# Fitting a minibinder to Mini-ribonuclease 3

The binder covered a mostly helical surface of Mini-ribonuclease 3 from Oscillospiraceae, where methionines lay among charged side chains, with a loop at one edge. The 90-residue minibinder met this surface with its second and third helices.

Target sequence: MNLENNNPKLISPLTLAFVGDGVYDLLVRKYLVNHHDLHVGELNKMKVKFVNCKSQAEFAKMLMPILTEEELSIYKRGRNASPKCTPKHGTVGDYHSATGFEALFGFLYLKGETDRIETLFNKIVESREITE

Starting binder: GIEELLRELIKIVIKVYREVKESGNEEAMKEFIDLLRDFVFAYNFNIKEFKKSEDKEEGEKLLKKFLRVMIDEFEEFLEAFRKAEKKKKQ

Co-folded model of the target and the binder:
């Protein structure tokens, strides 16, 4: 059990990604519900555009220059921890980068960095609004 | 400066392309092209953020950091590619 304000960098990167998958998914769901009056089927279609491996890989690269050294290290640990299975859709690189992306959000969540998570997520939202 | 980082980036990208192409490894070429696409997306966003920045010194610092990140990622790709190709020959 981690104590308050403990740095969870000792948690395995795949476990961090396990947490981050849920954290990021919830951020996307909350954003979509707050900004769209749509049926759940349409909300799910929109969510996929944020949570697929290709998009997460792009978001990871987009965020890299604003990551701290610790955050970048967590991302790279997650990216490098993935098994060498080739996904049926997309590239191995996208899958690995998406795992690192999720590890980053899991790390920040377990560390209690709510404001930092919001800052990073707002950049992701901005990137999608610019391309509209 | 930025021009020097751009020159270094171009050099590493071309170097990776040449080595992957000469190997005939189609899967590695697919992975390289996809990495390029990710960074084209990331570049387009970060250059727009730089142009919007009221603090030009901070914006330039971030753009330089981004270019260094790109260079490092392609260097890491090349190292991993070379290791994998060496293992195949053994």

All structures and outcomes here came from computational predictions of the interface, and none was measured. Each round applied edits to the best binder so far, the incumbent, and was judged against it.

## Helix 2 from the loop to the methionines

In round 1, the binder carrying E31P/D38N was predicted to match the incumbent. Binder E31 had rested on target T91 and V92 and hydrogen-bonded to the backbone of V92 and G93, whereas proline made no stable contact. Binder N38 gave up salt bridges to target K54 and K61 but hydrogen-bonded to target D94, previously an uncomfortably close like charge. Gains and losses may have cancelled, and neither edit was kept.

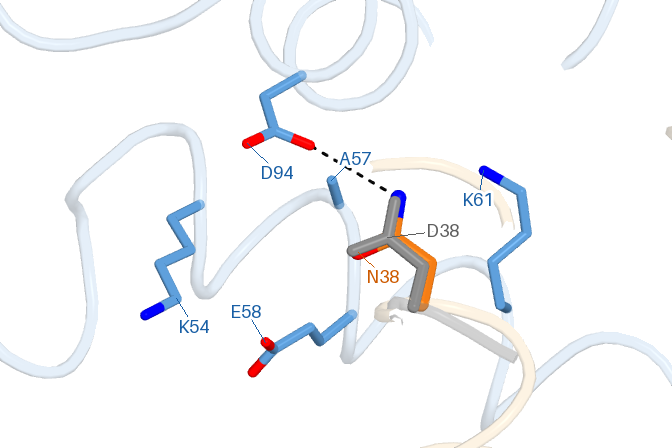
D38N beside target K54, E58, K61 and D94, with the old side chain gray, the new one orange and target residues blue. The close-ups each come from a single predicted structure, whose polar contacts are dashed; a bond that most other predictions lack is treated as absent in the text.

With A42G in round 2, predicted association deteriorated sharply. Binder A42 had packed against target K61 and M62, and the variant had no reliable placement. Glycine removes that methyl group and tends to destabilize helices, either of which could have mattered.

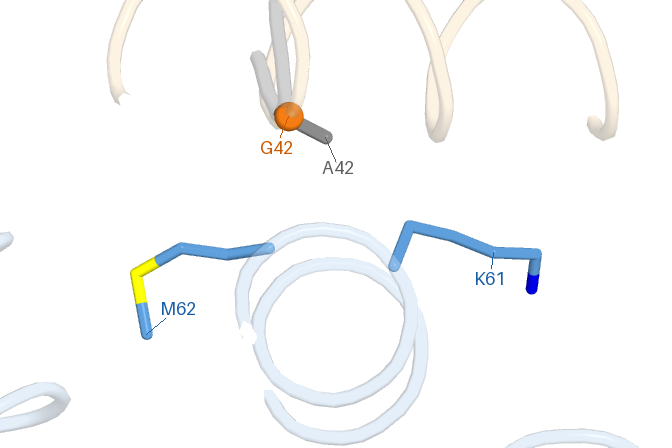
A42G with target K61 and M62.

Round 3 brought A42F, and the computed outcome was a steep decline. The model again could not settle on a complex. A phenyl ring probably needed more room than target K61 and M62 allowed, which, together with the glycine result, suggested a site sized for alanine.

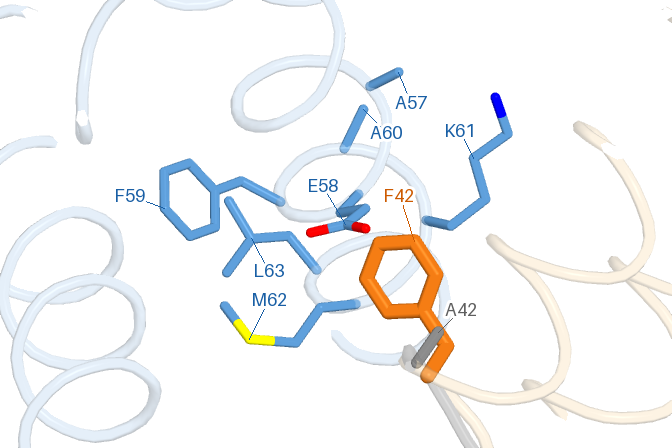
A42F overlaid on the earlier pose, beside target A57 through L63.

## Helix 3 and the loop at the edge

All told, round 4's E31H/E73F variant was predicted to bind far more weakly. It replaced both the binder's loop-contacting glutamate and its E73, which had packed on target M64 and paired with target K76 and R79. No trustworthy structure emerged, and the blame could not be divided.

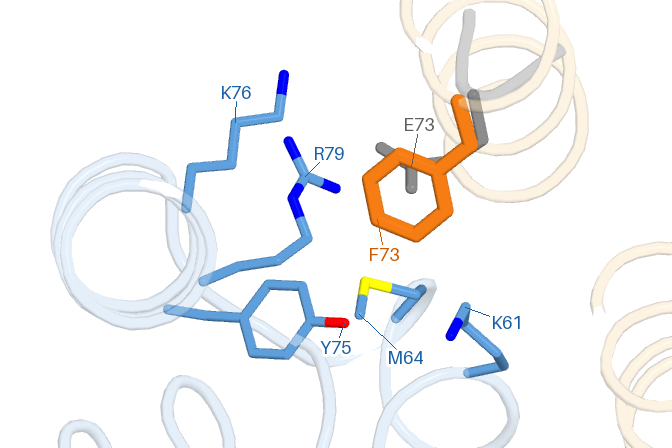
E73F near target K61, M64, K76 and R79.

The K65L variant of round 5 probably bound much less strongly, going by the prediction. Binder K65 had lain against target P65 and hydrogen-bonded to the backbone of P65 and L67. Leucine's side chain cannot donate hydrogen bonds, which may be why no convincing complex was found.

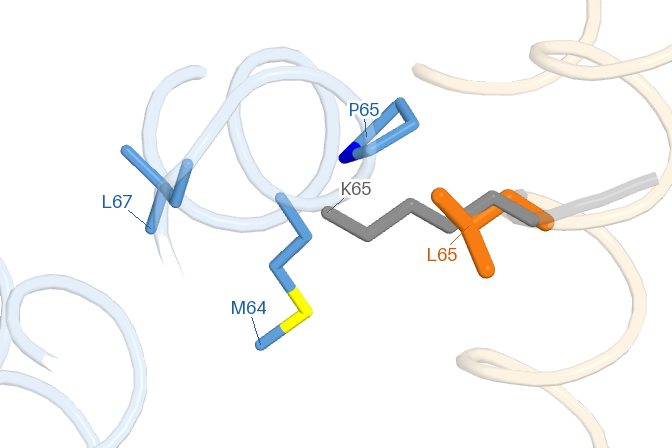
K65L with target M64, P65 and L67.

My read on round 6's E31V was a loss in predicted affinity. Valine only grazed target G93, lacking glutamate's hydrogen bonds to the loop. Binder K30 also left target T91, and binder D34 lost its salt bridge to target K54. The lost loop contacts were a plausible cause, assuming D38N had compensated for them in the proline variant.

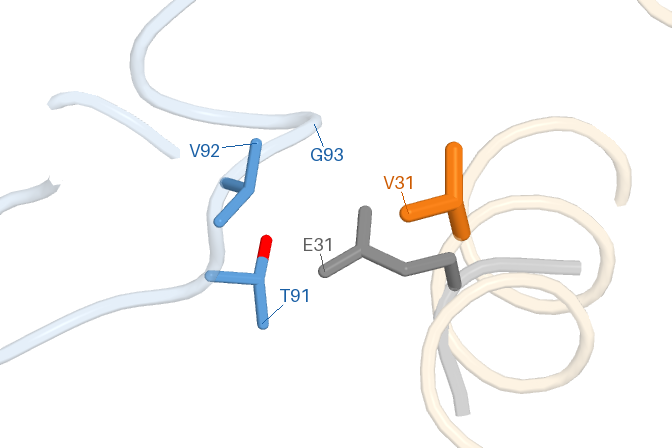
E31V beside target T91, V92 and G93.

## Around target K54

In round 7, the binder carrying R37E outperformed the incumbent in the model. Arginine had only brushed target K54, a like charge, whereas glutamate formed a salt bridge with it. That new attraction likely explained the gain, and R37E was carried forward.

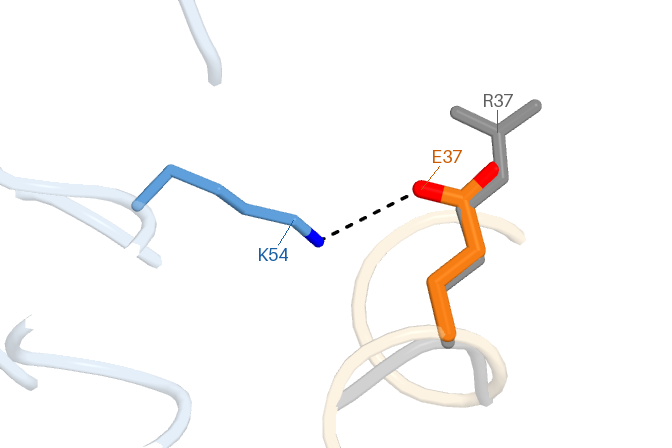
R37E with target K54.

With E31D/E73S in round 8, modelled association deteriorated badly. Binder D31 still touched target V92, hydrogen-bonded to the G93 backbone and gained a backbone hydrogen bond to H96, but lost T91. Binder S73 gave up the salt bridge to target R79 and barely reached M64. Binder D34 also lost its bonds to target K54 and T91. With both ends altered, neither edit could be singled out.

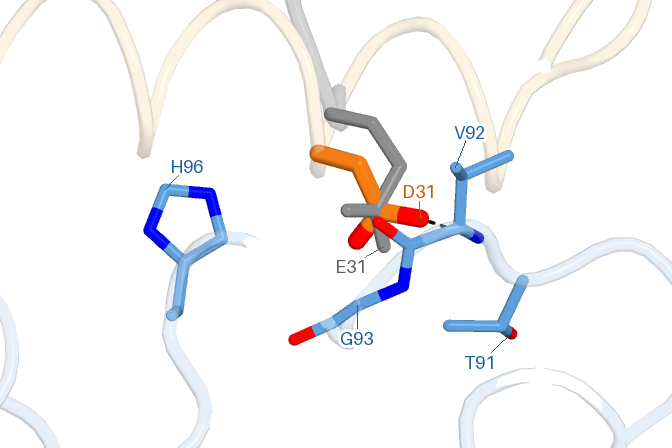
E31D with target T91, V92, G93 and H96.

Round 9 introduced L35P/E37K, and the outcome was a large decline in predicted binding. Binder L35 had only skimmed target K61, and proline held no contact. Lysine at 37 removed the salt bridge to target K54, and binder D34 lost its own. Charge reversal and a proline inside the helix were both reasonable suspects.

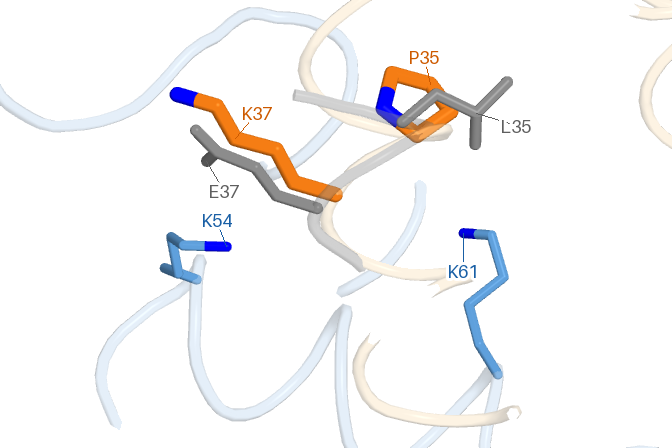
L35P and E37K with target K54 and K61.

All told, round 10's E37W variant bound more weakly in the prediction. Tryptophan found no lasting contact to replace the salt bridge with target K54. This fit the arginine and lysine variants: the position seemed to reward negative charge rather than bulk.

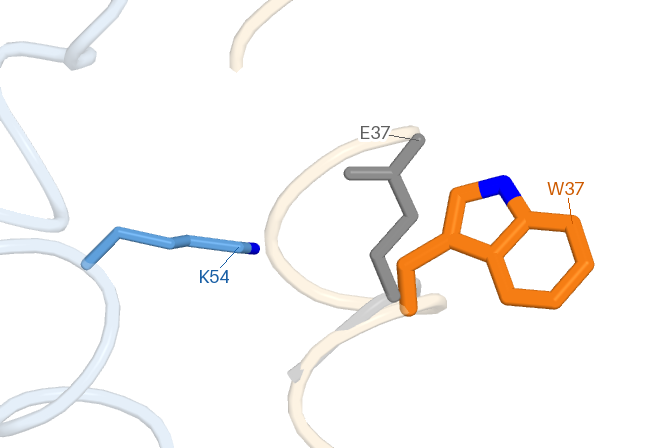
E37W with target K54.

## The middle of helix 2

The F41T variant in round 11 was expected to bind less strongly. Binder F41 had spread across target E58, F59 and M62, while threonine reached only E58. Uncovering the two hydrophobic residues probably accounted for the loss.

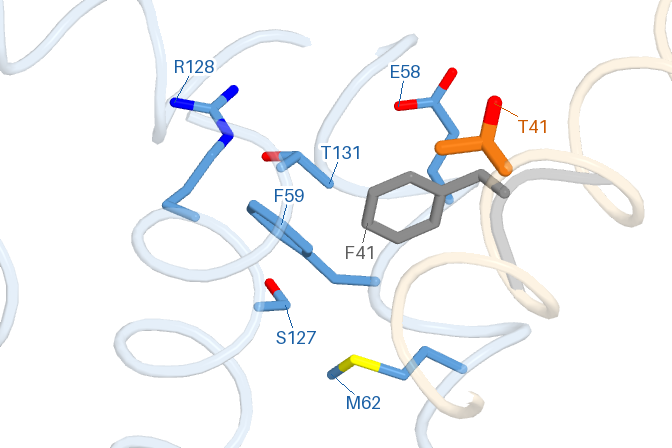
F41T with target E58, F59 and M62.

My read on round 12's D34S/D38S was a gain in predicted affinity. The binder's aspartates had formed salt bridges with target K54, and D38 with K61 too, but both sat near target D94, and D38 also near target E58. Binder S34 hydrogen-bonded to K54 and D94, while S38 packed against E58. Target K61 now paired with binder E73.

Neutral serines probably suited this mixed-charge patch by relieving repulsion while keeping polar contacts. The pair was carried forward, with neither edit's share isolated.

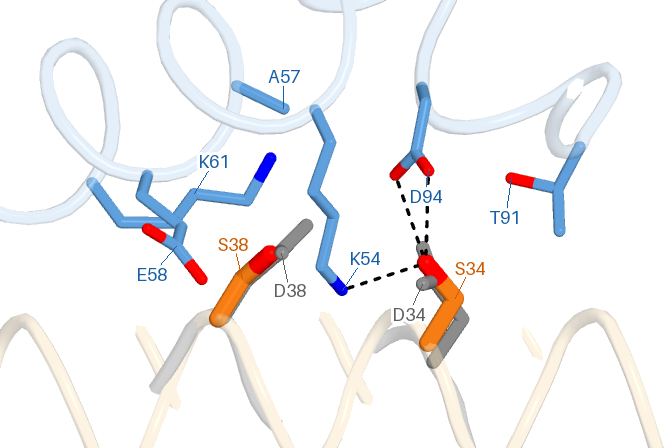
D34S and D38S among target K54, E58, K61, T91 and D94.

In round 13, the binder carrying F41L fell far short of the incumbent in predicted binding. Like threonine, leucine retained target E58 but lost F59 and M62, and binder S38 also slipped off E58. Hydrophobicity alone seemed insufficient without the reach of the flat ring.

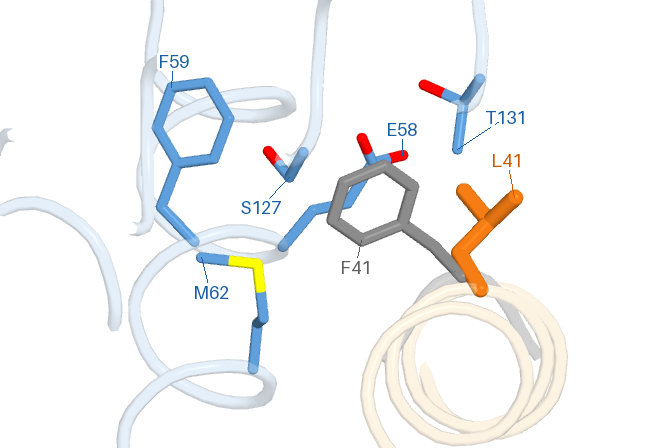
F41L with target E58, F59 and M62.

## Helix 3 and the far end of helix 2

With E73P in round 14, computed association deteriorated. Binder E73 had bridged target K61 and R79, and proline made no steady contact. Losing the charge probably hurt, and proline may also have strained the helix.

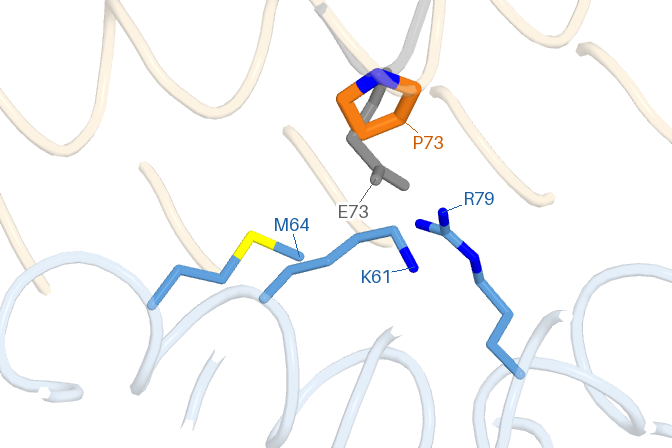
E73P with target K61, M64 and R79.

Round 15 made the edits F45Y/E73R, and predicted binding declined severely. Binder F45 had packed against target M62, K123, E126, S127 and I130, and the variant gave no dependable pose. The added hydroxyl might have fit poorly, or arginine at 73 might have been repelled by target K61 and R79. The round could not separate these possibilities.

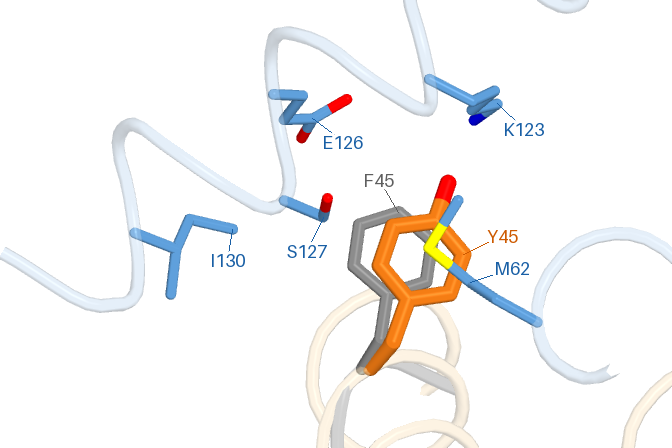
F45Y overlaid on the earlier pose, with target M62, K123, E126, S127 and I130.

All told, round 16's V69L variant was predicted to bind more strongly. Both side chains packed on target M64, so the contacts did not explain the gain. Leucine may have fitted the methionine more snugly, and it also favors helices more than valine does. V69L joined the incumbent.

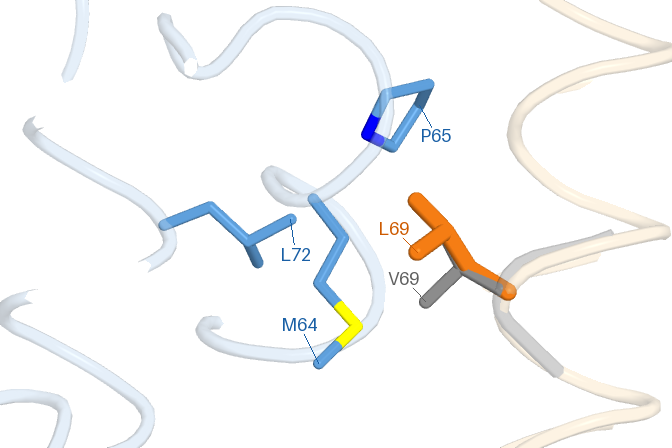
V69L with target M64, P65 and L72.

## The T91 to G93 loop

The E31D variant in round 17 probably bound as strongly as the incumbent, according to the model, and was not kept. Aspartate lost glutamate's contacts with target V92 but hydrogen-bonded to T91 and the G93 backbone, so either acid seemed able to hold the loop. That cast suspicion on E73S in round 8, although the background had since changed.

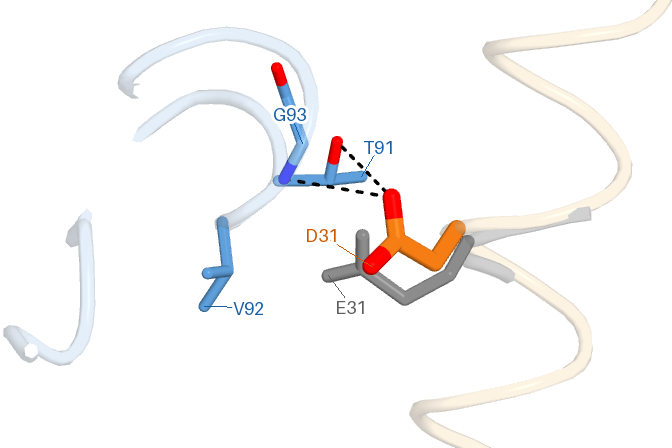
E31D with target T91, V92 and G93.

My read on round 18's E31W/F41L was a heavy loss in predicted affinity. Binder W31 leaned on target G93 without glutamate's hydrogen bonds, and L41 again reached only target E58. Binder F45 also lost target K123 and E126. F41L had already been very costly alone, so tryptophan's own effect remained unclear.

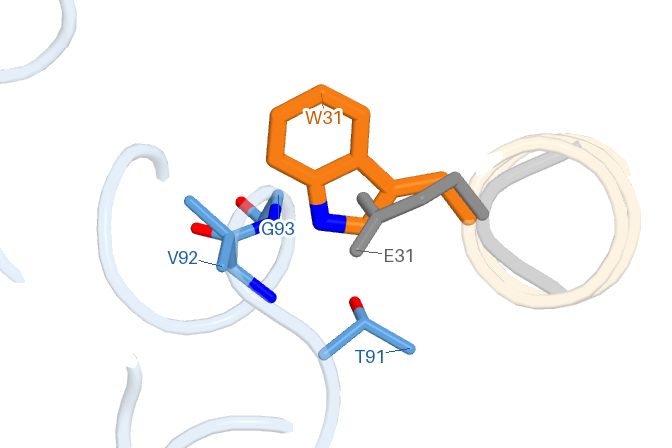
E31W with target T91, V92 and G93.

## What this target wants from a binder

The best design overall came from round 16 and carried D34S/R37E/D38S/V69L. It had a confidently modelled interface and was predicted to bind far better than the starting binder.

Final binder: GIEELLRELIKIVIKVYREVKESGNEEAMKEFISLLESFVFAYNFNIKEFKKSEDKEEGEKLLKKFLRLMIDEFEEFLEAFRKAEKKKKQ

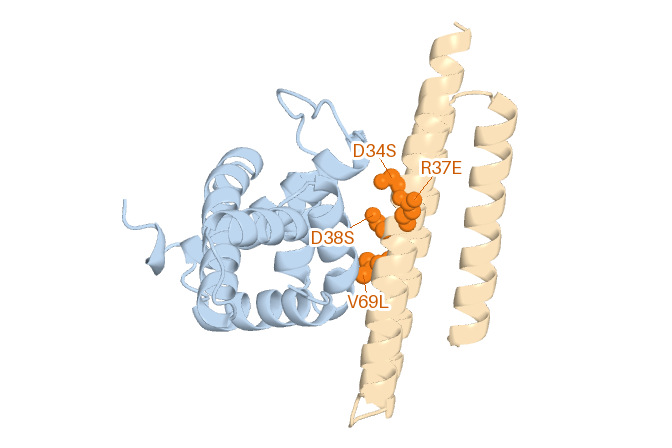
The final complex, with the target pale blue, the binder pale orange and side chains that differ from the start as orange spheres.

At the center, the predictions favored phenylalanine at binder 41 to cover target F59 and M62, alanine at 42 against target K61 and M62, and leucine at 69 on target M64. Binder F45 also packed broadly, though it was never edited alone.

Around that core, they favored glutamate at binder 37 for target K54, glutamate at 73 for target K61 and R79, and lysine at 65 for the backbone of target P65 and L67. Either acid served at binder 31 against the loop, while serines at 34 and 38 together suited the mixed charges near target E58 and D94.

The predictions argued against threonine or leucine at binder 41, glycine or a bulky ring at 42, valine at 31, leucine at 65, proline at 73, and basic or aromatic side chains at 37. More broadly, they favored placing an acid where it could reach a positive partner without also crowding one of the target's own acids.